# Nanobody design review: an Actinomycetes carrier domain-containing protein

The target was a carrier domain-containing protein from Actinomycetes.

Target sequence: MRDITGVYGMNGAEQTAADVSGRLLDVLTEHLRGVPADVDWDTVALADLGLDSMAAIELVITIEDTFGVQFRDELLVRETFATFASLESAVREMARPQ

Starting nanobody, numbered sequentially along the chain: QVQLQESGGGLVQAGGSLRLSCAASGNPKRFLMLGWYRQAPGKEREFVAGIDFIGTEKYADSVKGRFTISRDNAKNTVYLQMNSLKPEDTAVYYCAVRAIRSGSEPSPTSYWGQGTQVTVSS

Predicted complex (target, then binder):
């Protein structure tokens, strides 16, 4: 019996995309205070959800641990943490083979 | 190991200005926060100003409105613009960096420069 990771043929990019979005939302909800149940992740600024210096640092640590990635210097900037979309894009970029 | 190169200290008259620079380099380069502390003779080292990777600036009350921290992300350099200097600002100014190590060491580590003397004469 082949393990479940390779032979069963899911598109790696599509599977990685689904894993990133859902897992990142869980991480954000855990680390931001007062996230409304009806939040519009497509439009909200993370700063409006309580993203401060401490939360941002803890997010970096947790994201690296959760996704097995390391933030590159150019991604440790304000713009990366502006929205869910910008953060998700950064995580997907760090997860790509170099 | 992070290396910090400080410059810009010196002697200046009260009311004058100085600009300190701190270039941060080394491996790992994942800098979470950069900033300045100072220590005057006979006093404990105190926080002056800091800027984190998302751009949030913090200032000690004693320098608020007179000092401005900024950084150049391309060079991993932090600056401290010091205006309206007072004799009470005389101190050794230390650059400090909080960074995440590479590899399996996830906890942030703090690194310190050697310090640069700022002397404000009346």
């Amino acid at each position: 019996m082949r393990d479940i990771t390779g032979v069963y043929g899911m598109n790696g990019a599509e599977q990685t995309a689904a894993d990133v979005s859902g897992r990142l939302l869980d991480v954000l909800t855990e680390h931001l205070r007062g996230v409304p149940a009806d939040v519009d992740w497509d439009t909200v600024a993370l700063a409006d959800l309580g993203l401060d210096s401490m939360a941002a640092i803890e997010l970096v640590i947790t994201i690296e641990d959760t996704f097995g990635v390391q933030f590159r210097d150019e991604l440790l900037v304000r713009e990366t943490f502006a929205t869910f979309a910008s953060l998700e894009s950064a995580v997907r970029e760090m997860a790509r083979p170099q | 190991q992070v290396q910090l190169q400080e410059s810009g200290g010196g002697l200046v008259q009260a009311g004058g200005s100085l600009r300190l620079s701190c270039a941060a380099s080394g491996n790992p380069k994942r800098f979470l926060m950069l900033g300045w502390y100072r220590q005057a003779p006979g006093k404990e080292r105190e926080f002056v100003a800091g800027i984190d990777f998302i751009g949030t600036e913090k200032y000690a009350d004693s320098v608020k409105g007179r000092f401005t921290i900024s950084r150049d992300n391309a060079k991993n350099t932090v600056y401290l613009q010091m205006n309206s200097l007072k004799p009470e600002d005389t101190a050794v100014y230390y650059c400090a960096v909080r960074a995440i190590r590479s590899g399996s060491e996830p906890s942030p580590t703090s690194y310190w420069g050697q310090g640069t003397q700022v002397t404000v004469s009346s």

Every structure and every judgment about binding here came from computation, not from experiment.

## Design 1: R30I, F53H, T56Y, S102V

R30I in CDR1, F53H and T56Y in CDR2, and S102V in CDR3 were made on the starting nanobody, which had no reliable pose from which to read contacts. The set was predicted to weaken binding, so the start remained the reference. The variant could not be placed reliably either, leaving the result unexplained.

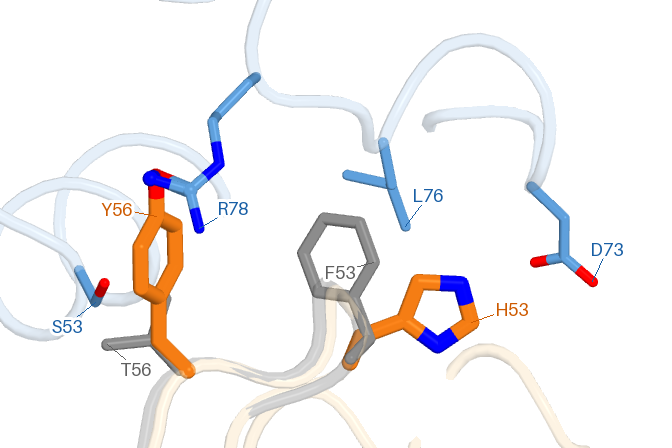
F53H and T56Y near target S53, D73, L76 and R78, with the old binder overlaid on the new pose (old side chains gray, new ones orange, target residues blue). Throughout, dashed lines are the polar contacts of just the one model drawn; only those that persist from model to model count as bonds in the text.

## Design 2: I54L

I54L moved a side-chain branch at a CDR2 position whose contacts were unknown. The edit was expected to enhance affinity, and this design became the reference.

A well-defined pose emerged, with L54 lying against target A56, R78 and F81 and making a backbone hydrogen bond to R78. Leucine branches farther from the backbone than isoleucine, which may have let the loop settle against this surface.

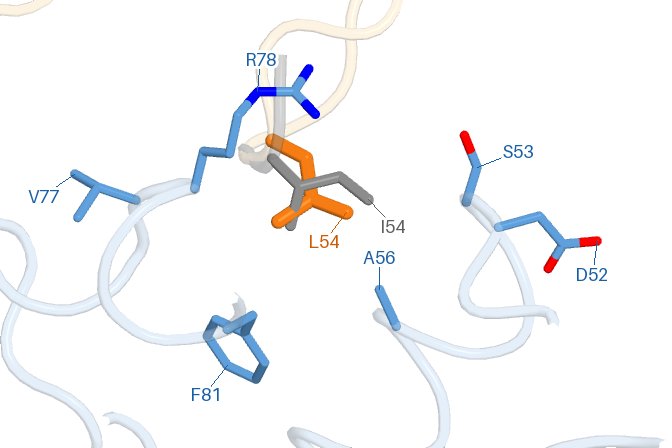
I54L with target A56, R78 and F81.

## Design 3: R30W, G55I, T56W, R98P

R30W replaced an arginine that formed a salt bridge with target E64, rested on Q70 and L76, and hydrogen-bonded to the F71 backbone. G55I, T56W and R98P changed peripheral residues: G55 grazed target R78, T56 grazed S53 and R78, and R98 in CDR3 grazed I57.

This was a poorer predicted binder and was dropped. No dependable pose remained. Losing the arginine's polar contacts was a plausible cause, but added bulk in CDR2 or proline in CDR3 could also have contributed.

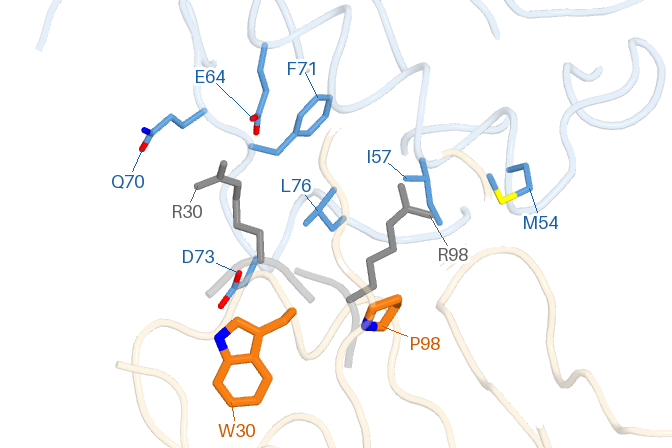
R30W and R98P overlaid on the reference pose, near target I57, E64, Q70, F71 and L76.

## Design 4: K29R, R30N, D52K, F53Y

In CDR1, K29R changed a lysine that skimmed target D73, and R30N replaced the partner of E64. In CDR2, D52K replaced a hydrogen-bond partner of target S53, while F53Y added a hydroxyl to a ring seated among target A56, I57, V60, L76 and F81.

Together they were predicted to weaken binding sharply, and the reference stood. The pose became uncertain, perhaps because a salt bridge, a hydrogen bond and a hydrophobic contact were all disturbed at once.

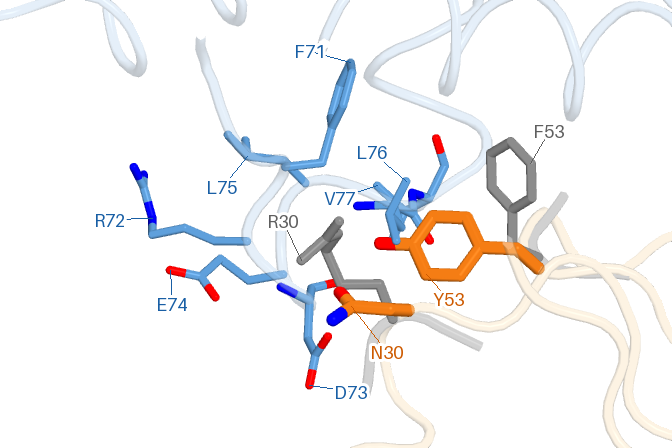
F53Y and R30N overlaid on the reference pose, beside target F71, D73 and L76.

## Design 5: S102Q

S102Q lengthened a CDR3 serine that only brushed target Q70. It was predicted to be tolerated, without a gain, and was not kept. Q102 found no lasting contact, suggesting that this position contributed little.

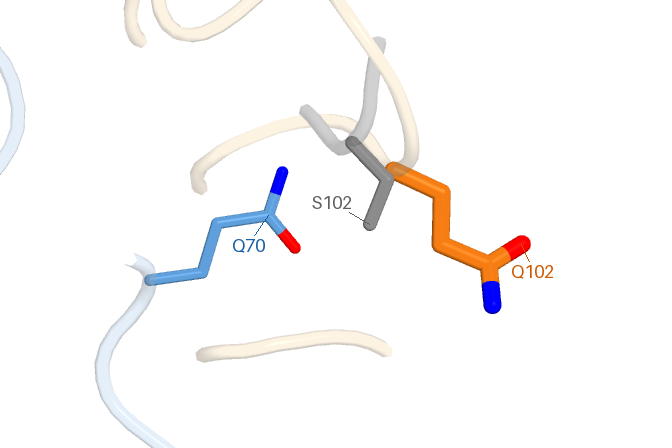
S102Q beside target Q70.

## Design 6: D52S

D52S shortened and neutralized the CDR2 aspartate that touched and hydrogen-bonded to target S53. The edit was expected to reduce affinity, so D52 stayed. The variant lacked a reliable pose. Serine can also form hydrogen bonds, but it probably could not match the carboxylate's reach or strength as an acceptor.

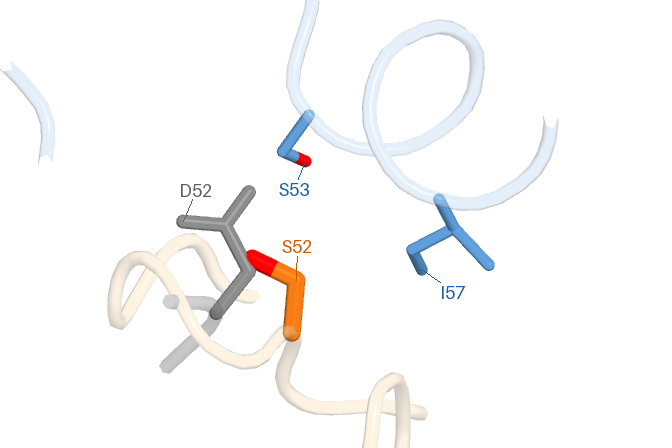
D52S with target S53 and I57.

## Design 7: S102Y

S102Y put an aromatic ring in place of the serine at the edge of target Q70. Predicted affinity was essentially unchanged, and the reference held. Y102 lay against Q70 and hydrogen-bonded to target E64. These added contacts may only have repaid the cost of displacing water and immobilizing a larger side chain.

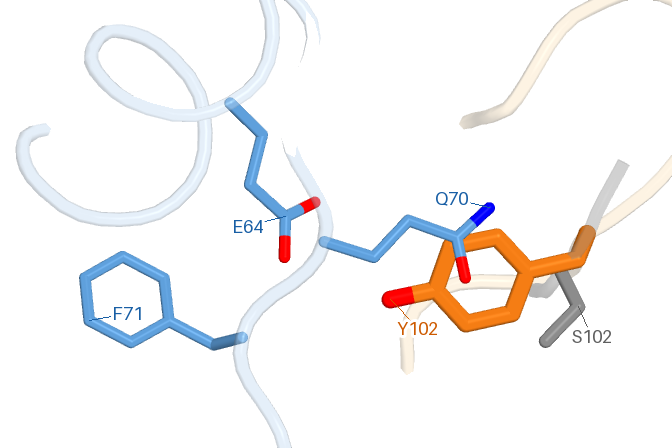
S102Y with target E64, Q70 and F71.

## Design 8: L32M

L32M exchanged a CDR1 leucine, in contact with target I57 and L76, for an unbranched hydrophobic residue. The result was a better predicted binder and became the reference.

M32 met target I57 and V60, while binder I100 gained contact with target I61. Methionine's flexibility may have improved the fit along this helix and allowed CDR3 to sit closer.

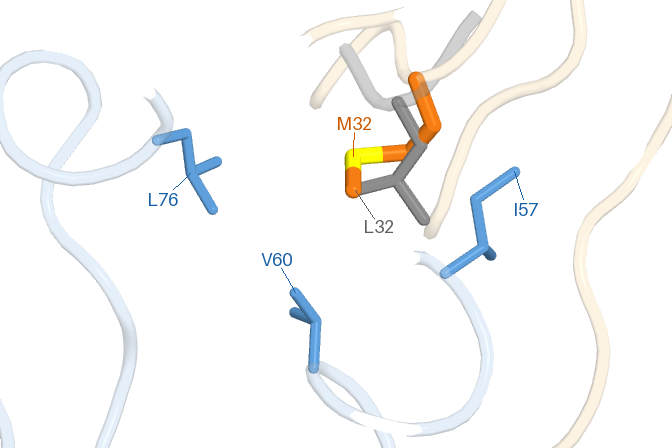
L32M with target I57, V60 and L76.

## Design 9: R30Y

R30Y replaced the arginine that, in this reference, paired with target E64 and leaned on L76. This single edit was predicted to be severely damaging and was discarded. The nanobody could no longer be placed with confidence. Tyrosine offers packing surface but no positive charge, so the lost salt bridge was a likely cause.

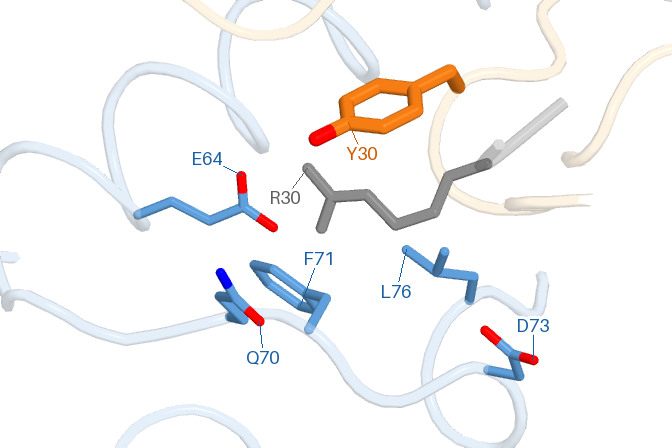
R30Y with target E64, Q70, F71 and L76.

## Design 10: S102P

S102P constrained the CDR3 backbone where serine lightly touched target Q70. Proline was predicted to be tolerated but offered no advantage, so serine remained. P102 made the same marginal contact. Three very different replacements had now proved neutral in the predictions, consistent with a permissive rim position.

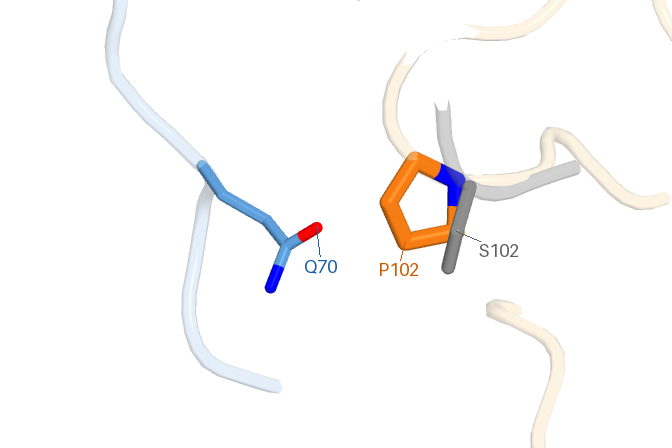
S102P beside target Q70.

## Design 11: F53S

F53S removed the CDR2 ring that nestled among target A56, I57, V60, L76 and F81. It was expected to reduce affinity greatly and was not carried forward. No trustworthy pose survived. A small polar side chain presumably left this hydrophobic patch unfilled, pointing to F53 as an anchor.

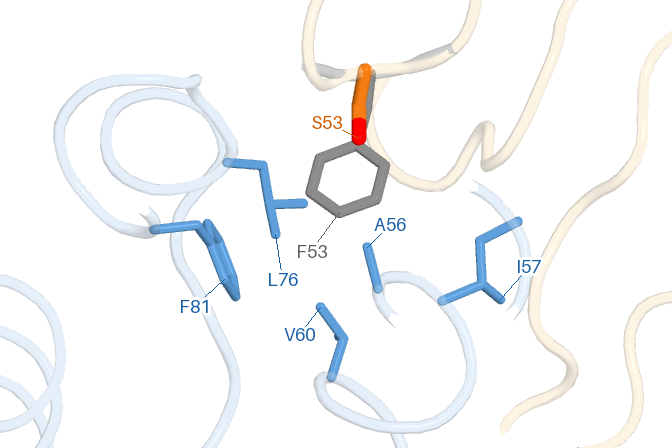
F53S overlaid on the reference pose, among target A56, I57, V60, L76 and F81.

## Design 12: R30I, M32Y, F53V, T56D

R30I removed the charge facing target E64, and M32Y enlarged the residue on I57 and V60. F53V shrank the aromatic anchor, and T56D placed an acid where threonine grazed target R78.

The design was a much poorer predicted binder, leaving the reference unchanged. Its pose was unresolved. Earlier single edits made the losses of R30 and F53 the leading suspects, though the four effects could not be separated.

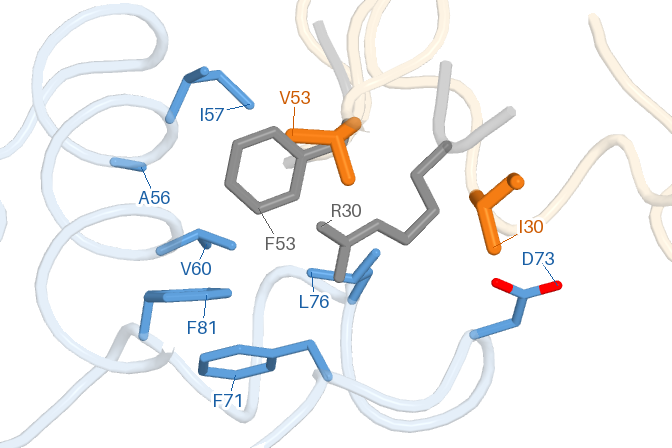
F53V and R30I with target A56, I57, V60, F71, L76 and F81.

## Design 13: R30P

R30P put proline in place of the CDR1 arginine contacting target E64 and L76. It was predicted to weaken binding substantially, and R30 was retained.

P30 sat against target D73 and L76, while binder R101 took over the salt bridge to E64. Pairing that glutamate from elsewhere was apparently insufficient. The geometry of R30 may have mattered, or proline may have strained the loop.

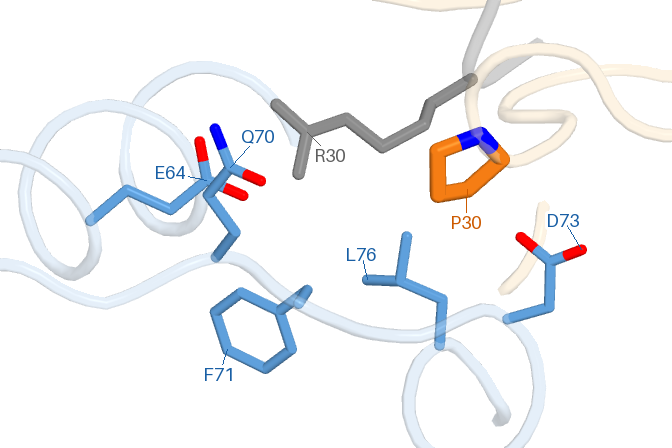
R30P with target E64, D73 and L76.

## Design 14: K29S, I100L, S107R, P108L

K29S in CDR1 accompanied I100L, S107R and P108L in CDR3. K29 and S107 had no persistent target contacts, whereas I100 and P108 both touched target I61. The combination was predicted to strengthen binding and became the reference.

R107 lay along target I61 and formed salt bridges with E64 and D65. L100 kept the I61 contact, L108 reached I57, and S29 brushed D73. Pairing the helix's acids while covering its hydrophobic face plausibly helped, but none of these edits was tested alone.

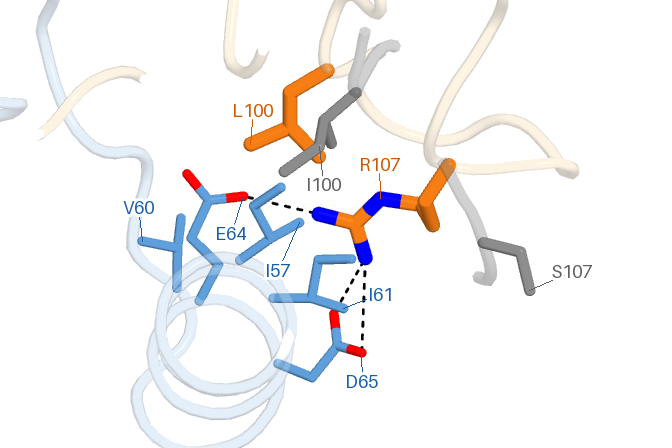
I100L and S107R with target I57, I61, E64 and D65.

## Design 15: S29R, M33F, F53Y, T56D

S29R and T56D changed residues in glancing contact with target D73 and R78, respectively. M33F replaced a CDR1 methionine resting on target I57, and F53Y altered the ring in the hydrophobic patch. The set was expected to reduce affinity markedly and was rejected.

Y53 hydrogen-bonded to the backbone of target S53 and kept I57 and L76, but lost A56, V60 and F81. F33 made no stable contact, and binder M32 and D52 lost their packing against target V60 and S53, respectively. Binder D56 gained a salt bridge to R78, and L54 now touched target S53. The new contacts apparently could not offset the eroded hydrophobic packing.

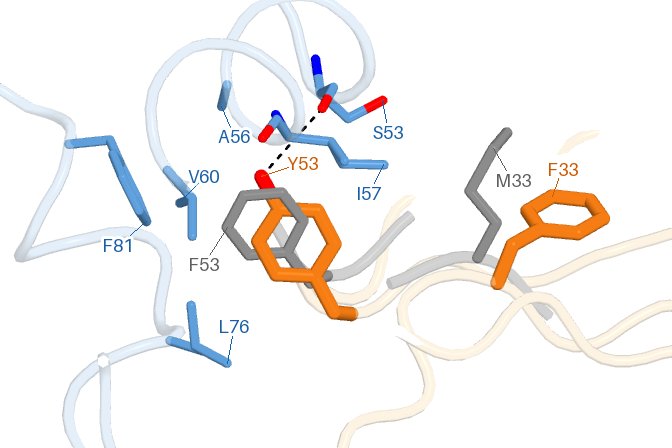
F53Y and M33F with target S53, A56, I57, V60, L76 and F81.

## Design 16: M32A, M33D, A99K, R107E

M32A trimmed a side chain that now spanned target I57, V60 and L76, and M33D introduced an acid where methionine met I57. A99K changed a CDR3 residue with no regular contact, and R107E reversed the charge facing target E64 and D65.

These edits were predicted to be highly damaging and were not kept. No reliable pose was found. Lost hydrophobic coverage and repulsion between acids were both reasonable explanations.

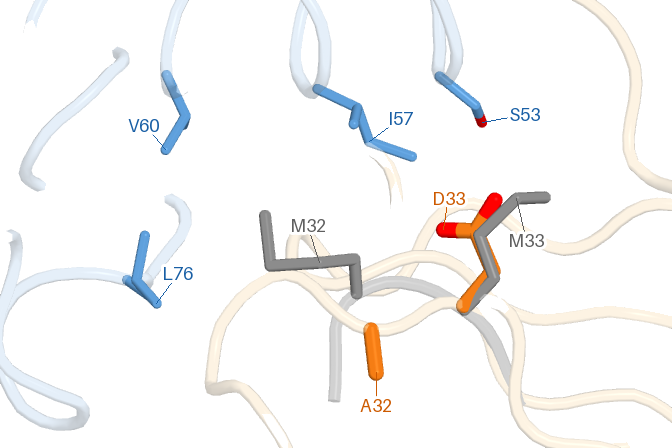
M32A and M33D overlaid on the reference pose, near target S53, I57, V60 and L76.

## What this target wants from a binder

Design 14 was the best overall and a far better predicted binder than the start. It carried K29S, L32M, I54L, I100L, S107R and P108L, and its interface was modelled with confidence.

Final sequence: QVQLQESGGGLVQAGGSLRLSCAASGNPSRFMMLGWYRQAPGKEREFVAGIDFLGTEKYADSVKGRFTISRDNAKNTVYLQMNSLKPEDTAVYYCAVRALRSGSEPRLTSYWGQGTQVTVSS

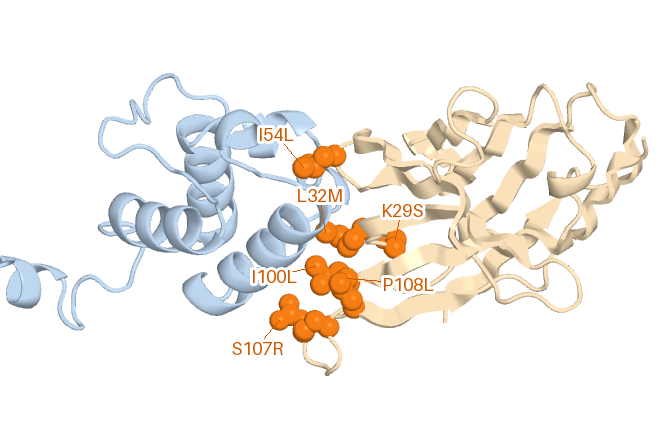
The final complex, with the target pale blue, the binder pale orange and side chains that differ from the start as orange spheres.

The predictions favored a hydrophobic center, with binder F53 against target A56, I57, V60, L76 and F81. Leucine at 54 and methionine at 32 each improved on a close chemical relative. Binder M33 and L108 covered target I57, and L100 covered I61, although their individual contributions were not isolated.

Around that center, the predictions favored arginine at 30 facing target E64 and aspartate at 52 hydrogen-bonding to target S53. Arginine at 107, facing E64 and D65, was favored as part of a group. Position 102 accepted varied side chains without benefit.

They argued against replacing R30 or D52, shrinking F53 or making it polar, and trading hydrophobic coverage for peripheral polar contacts. On evidence from combined edits only, they also disfavored stripping the methionines at 32 and 33 while placing an acid at 107.